# Swapping residues in a minibinder against thioredoxin-1

The target is thioredoxin-1 from Oscillatoriales.

Target sequence: MLLSVSEQQFSKEVLSASTPILVHFWAPWCGLCKLIVPQLEQFQTQWTGQVQVFGINADQNLKLASTYRLQNLPTLILFHQGEPLYRIEHLLRREDLLKTLNGFMLNYQHDCYTRPLKTPEYLQLEA

Starting binder sequence: SLREYRRIERAFKRVAMRMVDKLEDLSQEEKDILRTFLKIRIQHKIEKLIAEGEPVDIEDTLRMIRRIIEEFREAAARARAQ

Here is the predicted structure of the unmutated complex.
Amino acid sequence: MLLSVSEQQFSKEVLSASTPILVHFWAPWCGLCKLIVPQLEQFQTQWTGQVQVFGINADQNLKLASTYRLQNLPTLILFHQGEPLYRIEHLLRREDLLKTLNGFMLNYQHDCYTRPLKTPEYLQLEA
Amino acid sequence: SLREYRRIERAFKRVAMRMVDKLEDLSQEEKDILRTFLKIRIQHKIEKLIAEGEPVDIEDTLRMIRRIIEEFREAAARARAQ
Repeated sequence: MLLSVSEQQFSKEVLSASTPILVHFWAPWCGLCKLIVPQLEQFQTQWTGQVQVFGINADQNLKLASTYRLQNLPTLILFHQGEPLYRIEHLLRREDLLKTLNGFMLNYQHDCYTRPLKTPEYLQLEA
Repeated sequence: SLREYRRIERAFKRVAMRMVDKLEDLSQEEKDILRTFLKIRIQHKIEKLIAEGEPVDIEDTLRMIRRIIEEFREAAARARAQ
């Protein structure tokens, strides 16, 4: 069961979270939105402690939907430290969803571990 | 076919966006919300037709779009009056 958040909770639960947050924008009438929920639950379980998935009902949270410029449903956005990092809004096939989401997590982790440390490059005096 | 439904969906979205662009009594923020609402509701209409195996009724869909816009304009006006 995926937890839901509203516009009032968004800043605290999503933007200020210590782990990446995958936001699932959905609506009750959206069939594909419902069909992917088991894969989203599997993703959250597979990455326990490293990601949280929240649902947002776009019909009831139109300001958020507008802020992130939703074009269709489902839309999935991975947030970290208040920034939207990765986005899926054109899901071509349901079978590819977990592969794509796992790729997001691997890319996110790679970027965190391979970012250059600040180097005191005293030799970088430009002529 | 599903491809044909999606093409029609995109066309209705384009028409709806042009209709919103022409409105003079809504703020930019209100227009952005209305644009998003229309895109979502157009998708909803098309998804229902796909599930029922029904053809797209162009006039019915345009009436829905116009009704949504008018109701939104009325709601926005009421909110400003408070």

All structures and binding effects described here are predicted by computation, and none is measured.

## Step 1: H44I

In the starting design, our first reference, His44 on the binder's second helix rests against Trp29 in a target loop. Is H44I a neutral change as far as binding goes?

Prediction: No, it is highly detrimental. The variant cannot be placed reliably on the target. Isoleucine, branched and nonpolar, may be a poor substitute for a polar side chain here.

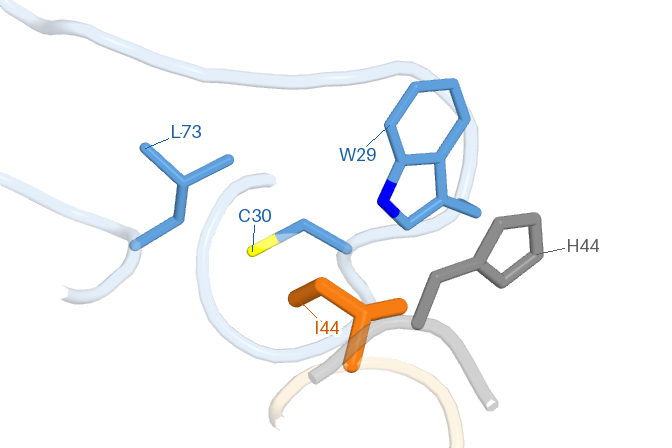
H44I near target Trp29, Cys30 and Leu73, with the old side chain in gray, the new one in orange and target residues in blue. Throughout, dashed lines are the polar contacts of just the one model drawn; the description keeps to bonds found in a majority of the models.

## Step 2: E29A

Binder Glu29, also on the second helix, forms a salt bridge with Lys63 on a target helix. Would the E29A variant be a stronger or a weaker candidate for binding?

Prediction: Weaker, it seems. No dependable bound arrangement emerges. Alanine has neither the charge nor the reach to pair with lysine, which suggests that the salt bridge helps position the binder.

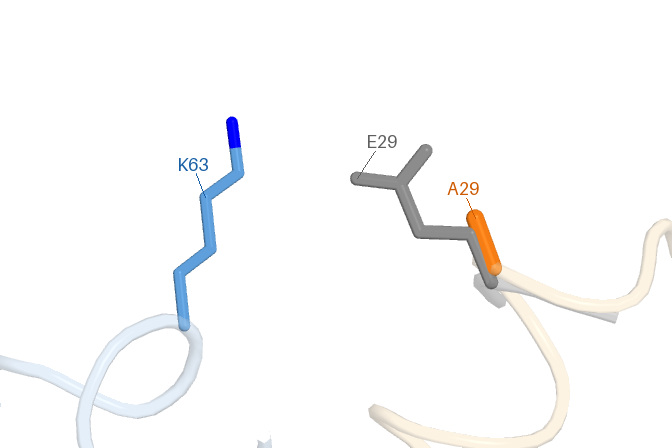
E29A beside target Lys63.

## Step 3: I40V

Ile40, midway along the binder's second helix, touches target Trp29. Is I40V predicted to strengthen or weaken binding?

Prediction: It is expected to weaken it. Valine still meets target Trp29, but it is a carbon smaller and probably fills the space between the proteins less well.

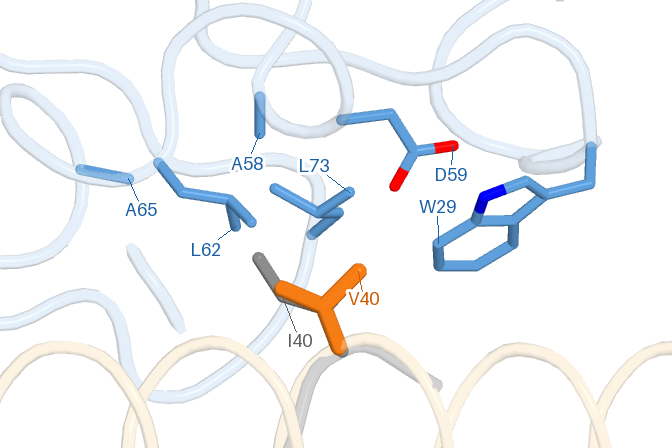
I40V among target Trp29, Ala58, Asp59, Leu62, Ala65 and Leu73.

## Step 4: K39N

Lys39, on the binder's second helix, lies against target loop residue Gln71 and hydrogen-bonds to it. Is K39N neutral for binding?

Prediction: No, it is beneficial, and the variant becomes the reference. Asparagine stays against target Gln71 without the hydrogen bond, while binder Asp32 gains a salt bridge to target Arg69. Removing a nearby positive charge may favor that pairing in this particular design.

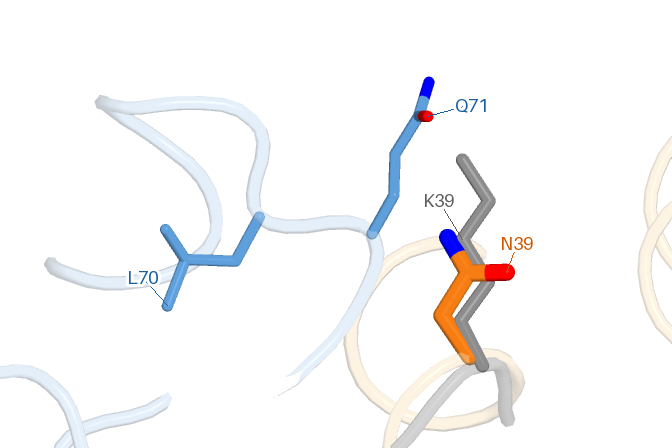
K39N next to target Leu70 and Gln71.

## Step 5: Q43M

Gln43, on the binder's second helix, nestles among target loop residues Trp29, Asn72 and Leu73, and hydrogen-bonds to the Leu73 backbone. Would Q43M make a stronger or a weaker candidate?

Prediction: Much weaker, it seems. Methionine touches target Trp29 and Leu73 but loses the Asn72 contact and the backbone bond. Binder Lys13 gains a hydrogen bond to target Asn72, which apparently cannot make up for a well-placed amide.

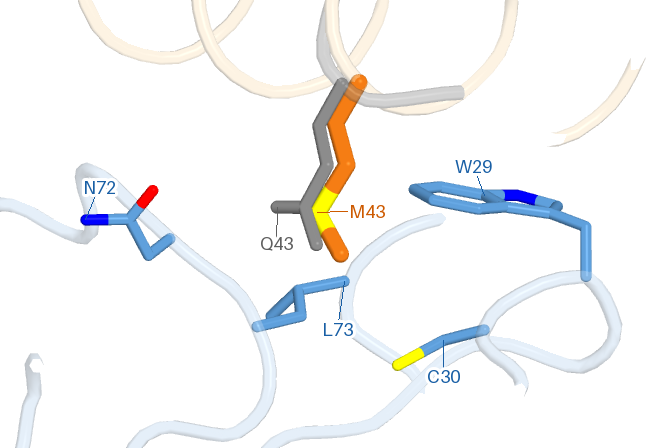
Q43M with target Trp29, Cys30, Asn72 and Leu73.

## Step 6: H44F

Binder His44 sits against target Trp29, and phenylalanine would put a larger, nonpolar ring there. Is H44F predicted to strengthen or weaken binding?

Prediction: It is expected to weaken it greatly. The contact with target Trp29 survives. Elsewhere, binder Glu29 gains a salt bridge to target Lys63, and binder Asp32 loses its bridge to target Arg69. That trade does not readily explain so large a drop; histidine's polarity may matter more than its ring.

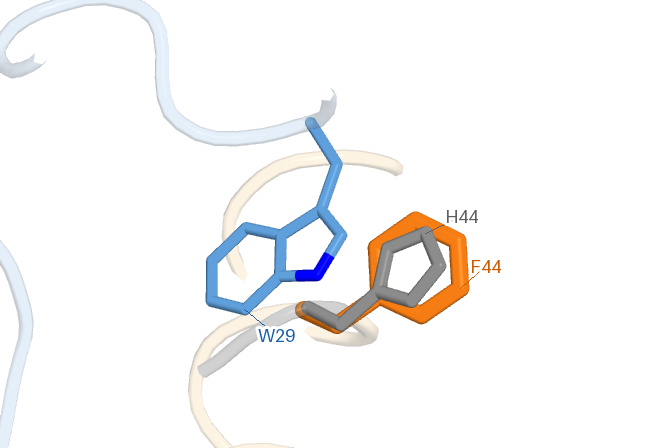
H44F beside target Trp29.

## Step 7: Q43Y

Binder Gln43 contacts target Trp29, Asn72 and Leu73 and bonds to the Leu73 backbone. Is Q43Y a neutral change for binding?

Prediction: No, it is very damaging. The modelling settles on no trustworthy complex, so there are no new contacts to read. Tyrosine's rigid ring may be hard to fit where the slender glutamine sits.

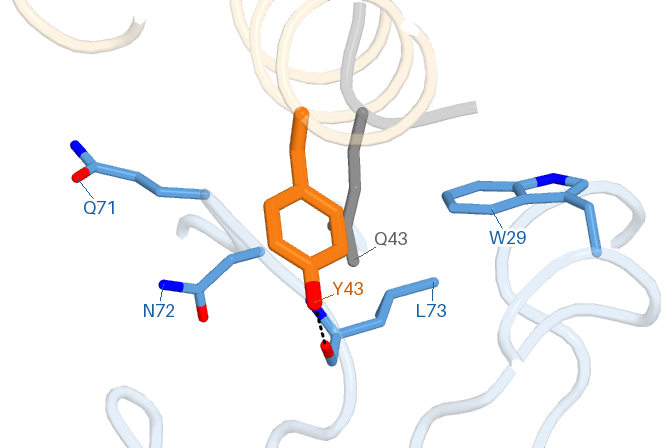
Q43Y near target Trp29, Gln71, Asn72 and Leu73.

## Step 8: Q43L

Leucine is close in size to binder Gln43 but lacks the amide that can bond to the backbone of target Leu73. Would the Q43L variant be a stronger or a weaker candidate?

Prediction: Far weaker, by the look of it. Leucine still touches target Trp29, Asn72 and Leu73, and binder Lys13 adds a hydrogen bond to target Asn72, but the backbone bond is gone. Touching the same neighbors is apparently not enough.

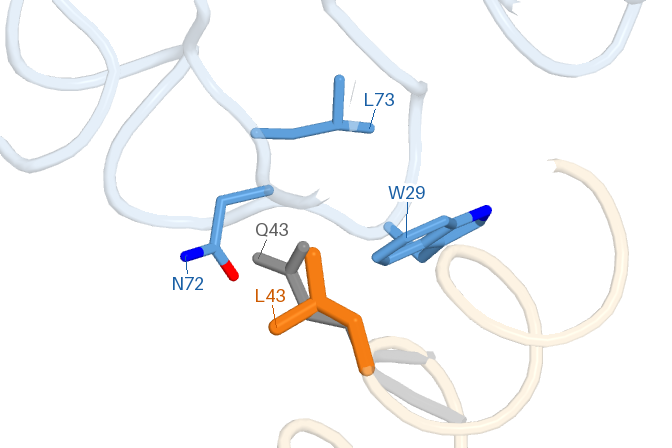
Q43L among target Trp29, Asn72 and Leu73.

## Step 9: I40L

Binder Ile40 leans on target Trp29. Leucine has the same atoms but branches farther from the backbone. Is I40L predicted to strengthen or weaken binding?

Prediction: It is expected to strengthen it, and the reference now carries K39N/I40L. Leucine contacts target Ala58 and Leu73 in place of Trp29. Its shape probably suits this nonpolar patch well enough to outweigh the accompanying loss of the salt bridge from binder Asp32 to target Arg69.

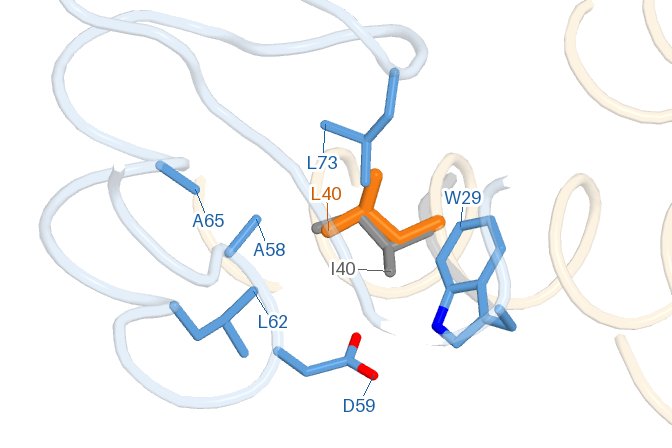
I40L with target Trp29, Ala58, Asp59, Leu62, Ala65 and Leu73.

## Step 10: L40V

Binder Leu40 now reaches Ala58 in a target helix and Leu73 in a target loop. Is L40V neutral as far as binding goes?

Prediction: No, it is strongly detrimental. Valine gives up both contacts and touches target Trp29 instead. As in step 3, it looks too short, so hydrophobic character alone does not seem to satisfy this position.

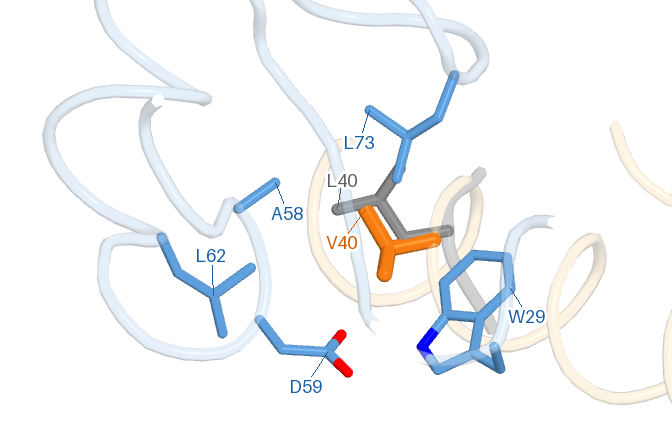
L40V among target Trp29, Ala58, Asp59, Leu62 and Leu73.

## Step 11: E47H

Glu47, farther along the binder's second helix, lies against target Trp29. Would E47H give a stronger or a weaker candidate for binding?

Prediction: A much weaker one, it seems. Histidine makes no lasting contact with the target. Glutamate's flexible chain may lie along the tryptophan in a way the ring cannot, and the lost negative charge could also matter.

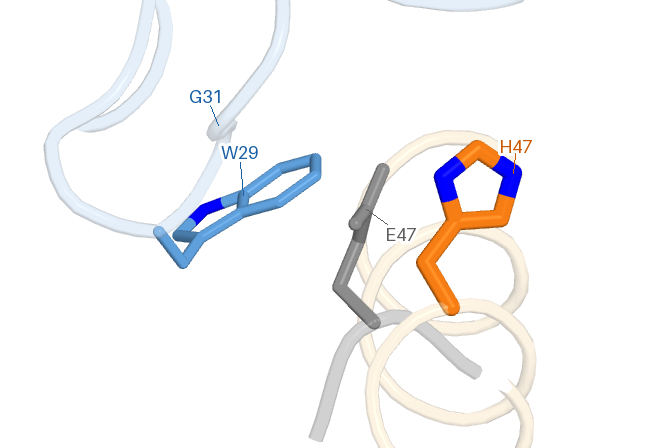
E47H near target Trp29 and Gly31.

## Step 12: Q43N

Binder Gln43 still touches target Trp29, Asn72 and Leu73 and bonds to the Leu73 backbone. Asparagine offers the same amide on a shorter chain. Is Q43N predicted to strengthen or weaken binding?

Prediction: It is expected to weaken it sharply. Asparagine bonds to the backbone of target Gln71 instead, and the binder shifts. Binder Ile33 gains contact with target Leu62 and Lys63, and binder Phe37 with target Asp59. However, binder Lys13 and Asp32 lose their respective hydrogen bonds to target Gln71 and Ser66, and binder Thr36 leaves target Ala65. The amide seems to need glutamine's reach.

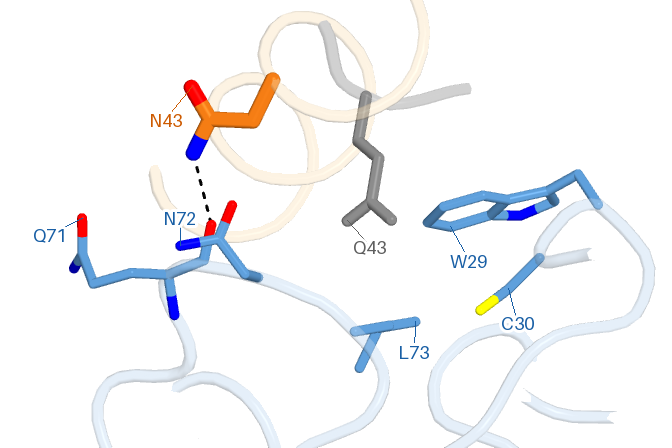
Q43N with target Trp29, Cys30, Gln71, Asn72 and Leu73.

## Step 13: Q43Y

Tyrosine again replaces binder Gln43 beside target Trp29, Asn72 and Leu73, this time with Leu40 in the binder. Is Q43Y neutral in this setting?

Prediction: No, it is highly detrimental. Tyrosine keeps the contact with target Asn72 and even bonds to the Leu73 backbone, but no longer packs against Trp29 or Leu73. Binder Ile33 picks up target Lys63 and binder Leu40 picks up target Asn72, while binder Asn39 loses target Gln71. The backbone bond appears insufficient without the right fit around it.

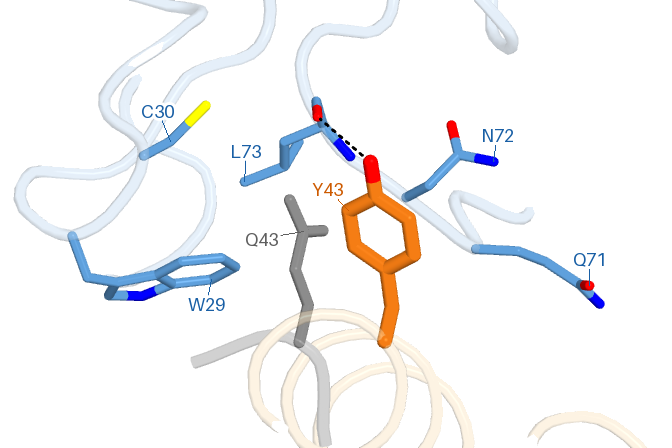
Q43Y beside target Trp29, Cys30, Gln71, Asn72 and Leu73.

## Step 14: H44K

Binder His44 remains in contact with target Trp29. Would the H44K variant be a stronger or a weaker candidate?

Prediction: Stronger, it seems, and K39N/I40L/H44K becomes the reference. Lysine also rests on target Trp29, so the contacts alone do not explain the gain. Its carbon chain may lie along the ring while its charged tip stays in water or interacts with the aromatic face.

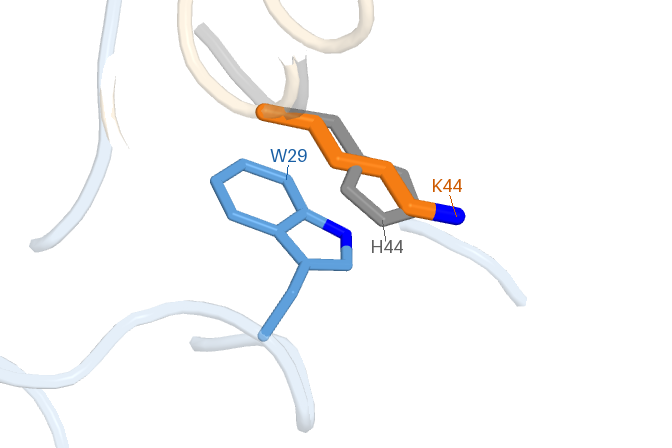
H44K next to target Trp29.

## Step 15: N39K

Binder Asn39 touches target Gln71, and this swap restores the starting lysine. Is N39K predicted to strengthen or weaken binding?

Prediction: Neither; predicted binding stays about the same, and the reference keeps asparagine. Lysine recovers the hydrogen bond to target Gln71 with no clear benefit. The advantage of asparagine in step 4 therefore seems to depend on the surrounding sequence.

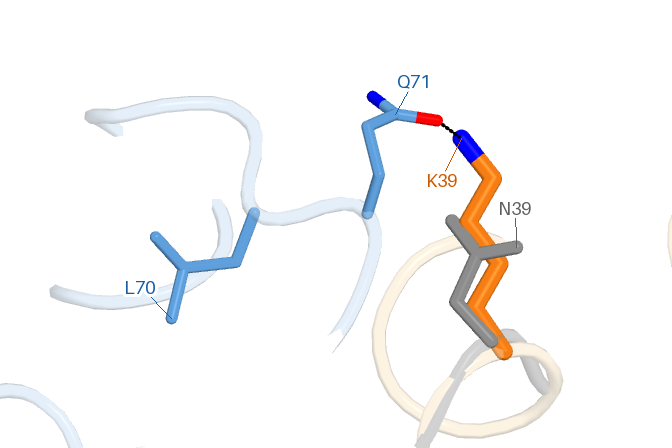
N39K near target Leu70 and Gln71.

## Step 16: K44I

Binder Lys44 lies against target Trp29. Is K44I a neutral change for binding?

Prediction: No, it is severely detrimental. As in step 1, isoleucine here leaves the binder without a convincing position on the target. Together with the phenylalanine result, this suggests that the site favors a side chain with a polar or charged group.

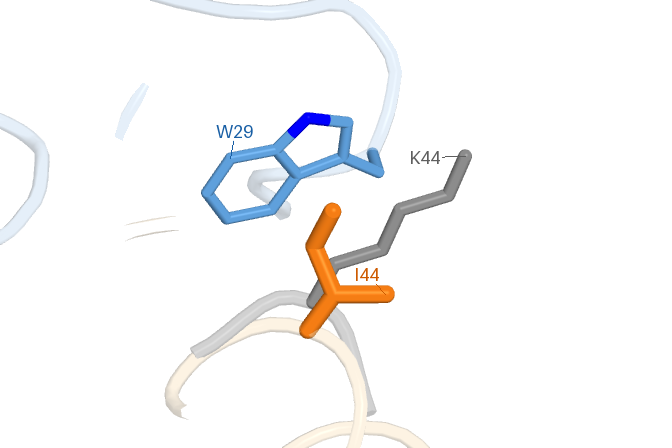
K44I beside target Trp29.

## Step 17: Q43F

Binder Gln43 retains its contacts with target Trp29, Asn72 and Leu73, including the backbone bond. Would Q43F make a stronger or a weaker candidate?

Prediction: Weaker, it appears. Phenylalanine touches the same residues but cannot form the hydrogen bond. Binder Leu40 gains contact with target Leu70, Gln71 and Asn72, while binder Glu47 parts from target Trp29. The added packing may only partly compensate for glutamine's polar fit.

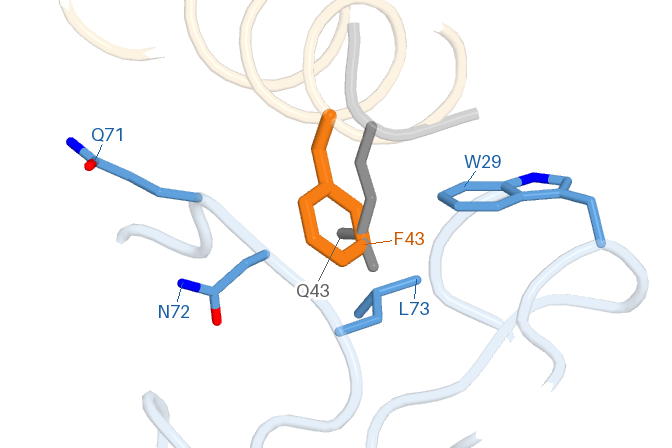
Q43F among target Trp29, Gln71, Asn72 and Leu73.

## Step 18: L40E

In the current reference, binder Leu40 sits against target Leu73. Is L40E predicted to strengthen or weaken binding?

Prediction: It is expected to weaken it drastically. No reliable complex is found. Glutamate would bring a charge into a largely nonpolar patch near target Asp59, where shedding its surrounding water is probably costly.

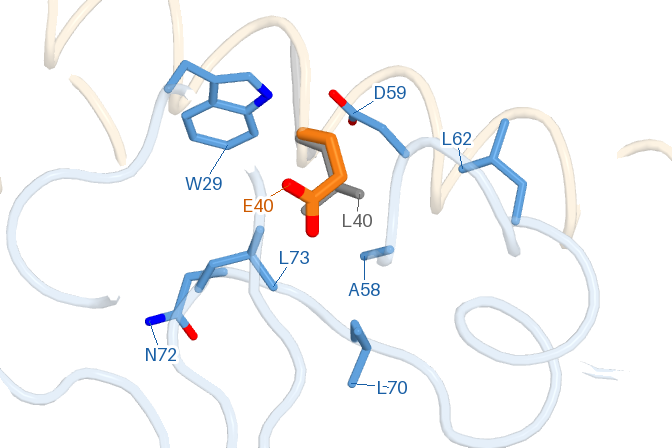
L40E, overlaid on the reference's bound position, with target Trp29, Ala58, Asp59, Leu62, Leu70, Asn72 and Leu73.

## The resulting design: K39N/I40L/H44K

The best design overall carries K39N/I40L/H44K. It is predicted to be a far better candidate than the start, and its interface is modelled with confidence.

Final binder sequence: SLREYRRIERAFKRVAMRMVDKLEDLSQEEKDILRTFLNLRIQKKIEKLIAEGEPVDIEDTLRMIRRIIEEFREAAARARAQ

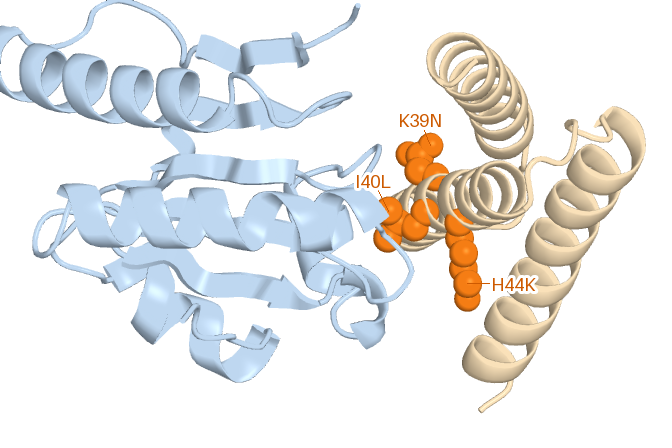
The whole final complex, with the target in pale blue, the binder in pale orange and the K39N/I40L/H44K side chains as orange spheres.

## What this target wants from a binder

The predictions favor an interface carried mainly by the binder's second helix. At binder position 43 they favor glutamine, which fits among target Trp29, Asn72 and Leu73 while bonding to the Leu73 backbone. Methionine, leucine, asparagine, tyrosine and phenylalanine all fare worse. At binder position 40 they favor leucine against target Leu73, ahead of isoleucine and well ahead of short valine or charged glutamate.

Beside target Trp29, the predictions prefer lysine to histidine at binder position 44, and glutamate to histidine at 47. Nonpolar isoleucine and phenylalanine are best avoided at 44. Binder position 39 is more forgiving, with asparagine and lysine about equal against target Gln71 in the final design.

The predictions also favor keeping binder Glu29 paired with target Lys63. Other modelled contacts are untested by any swap. Binder Asp32 engages target Ser66 and Arg69, binder Thr36 and Phe37 cover the target helix around Leu62, and Arg6 and Lys13 on the binder's first helix reach target Leu92 and Gln71, respectively.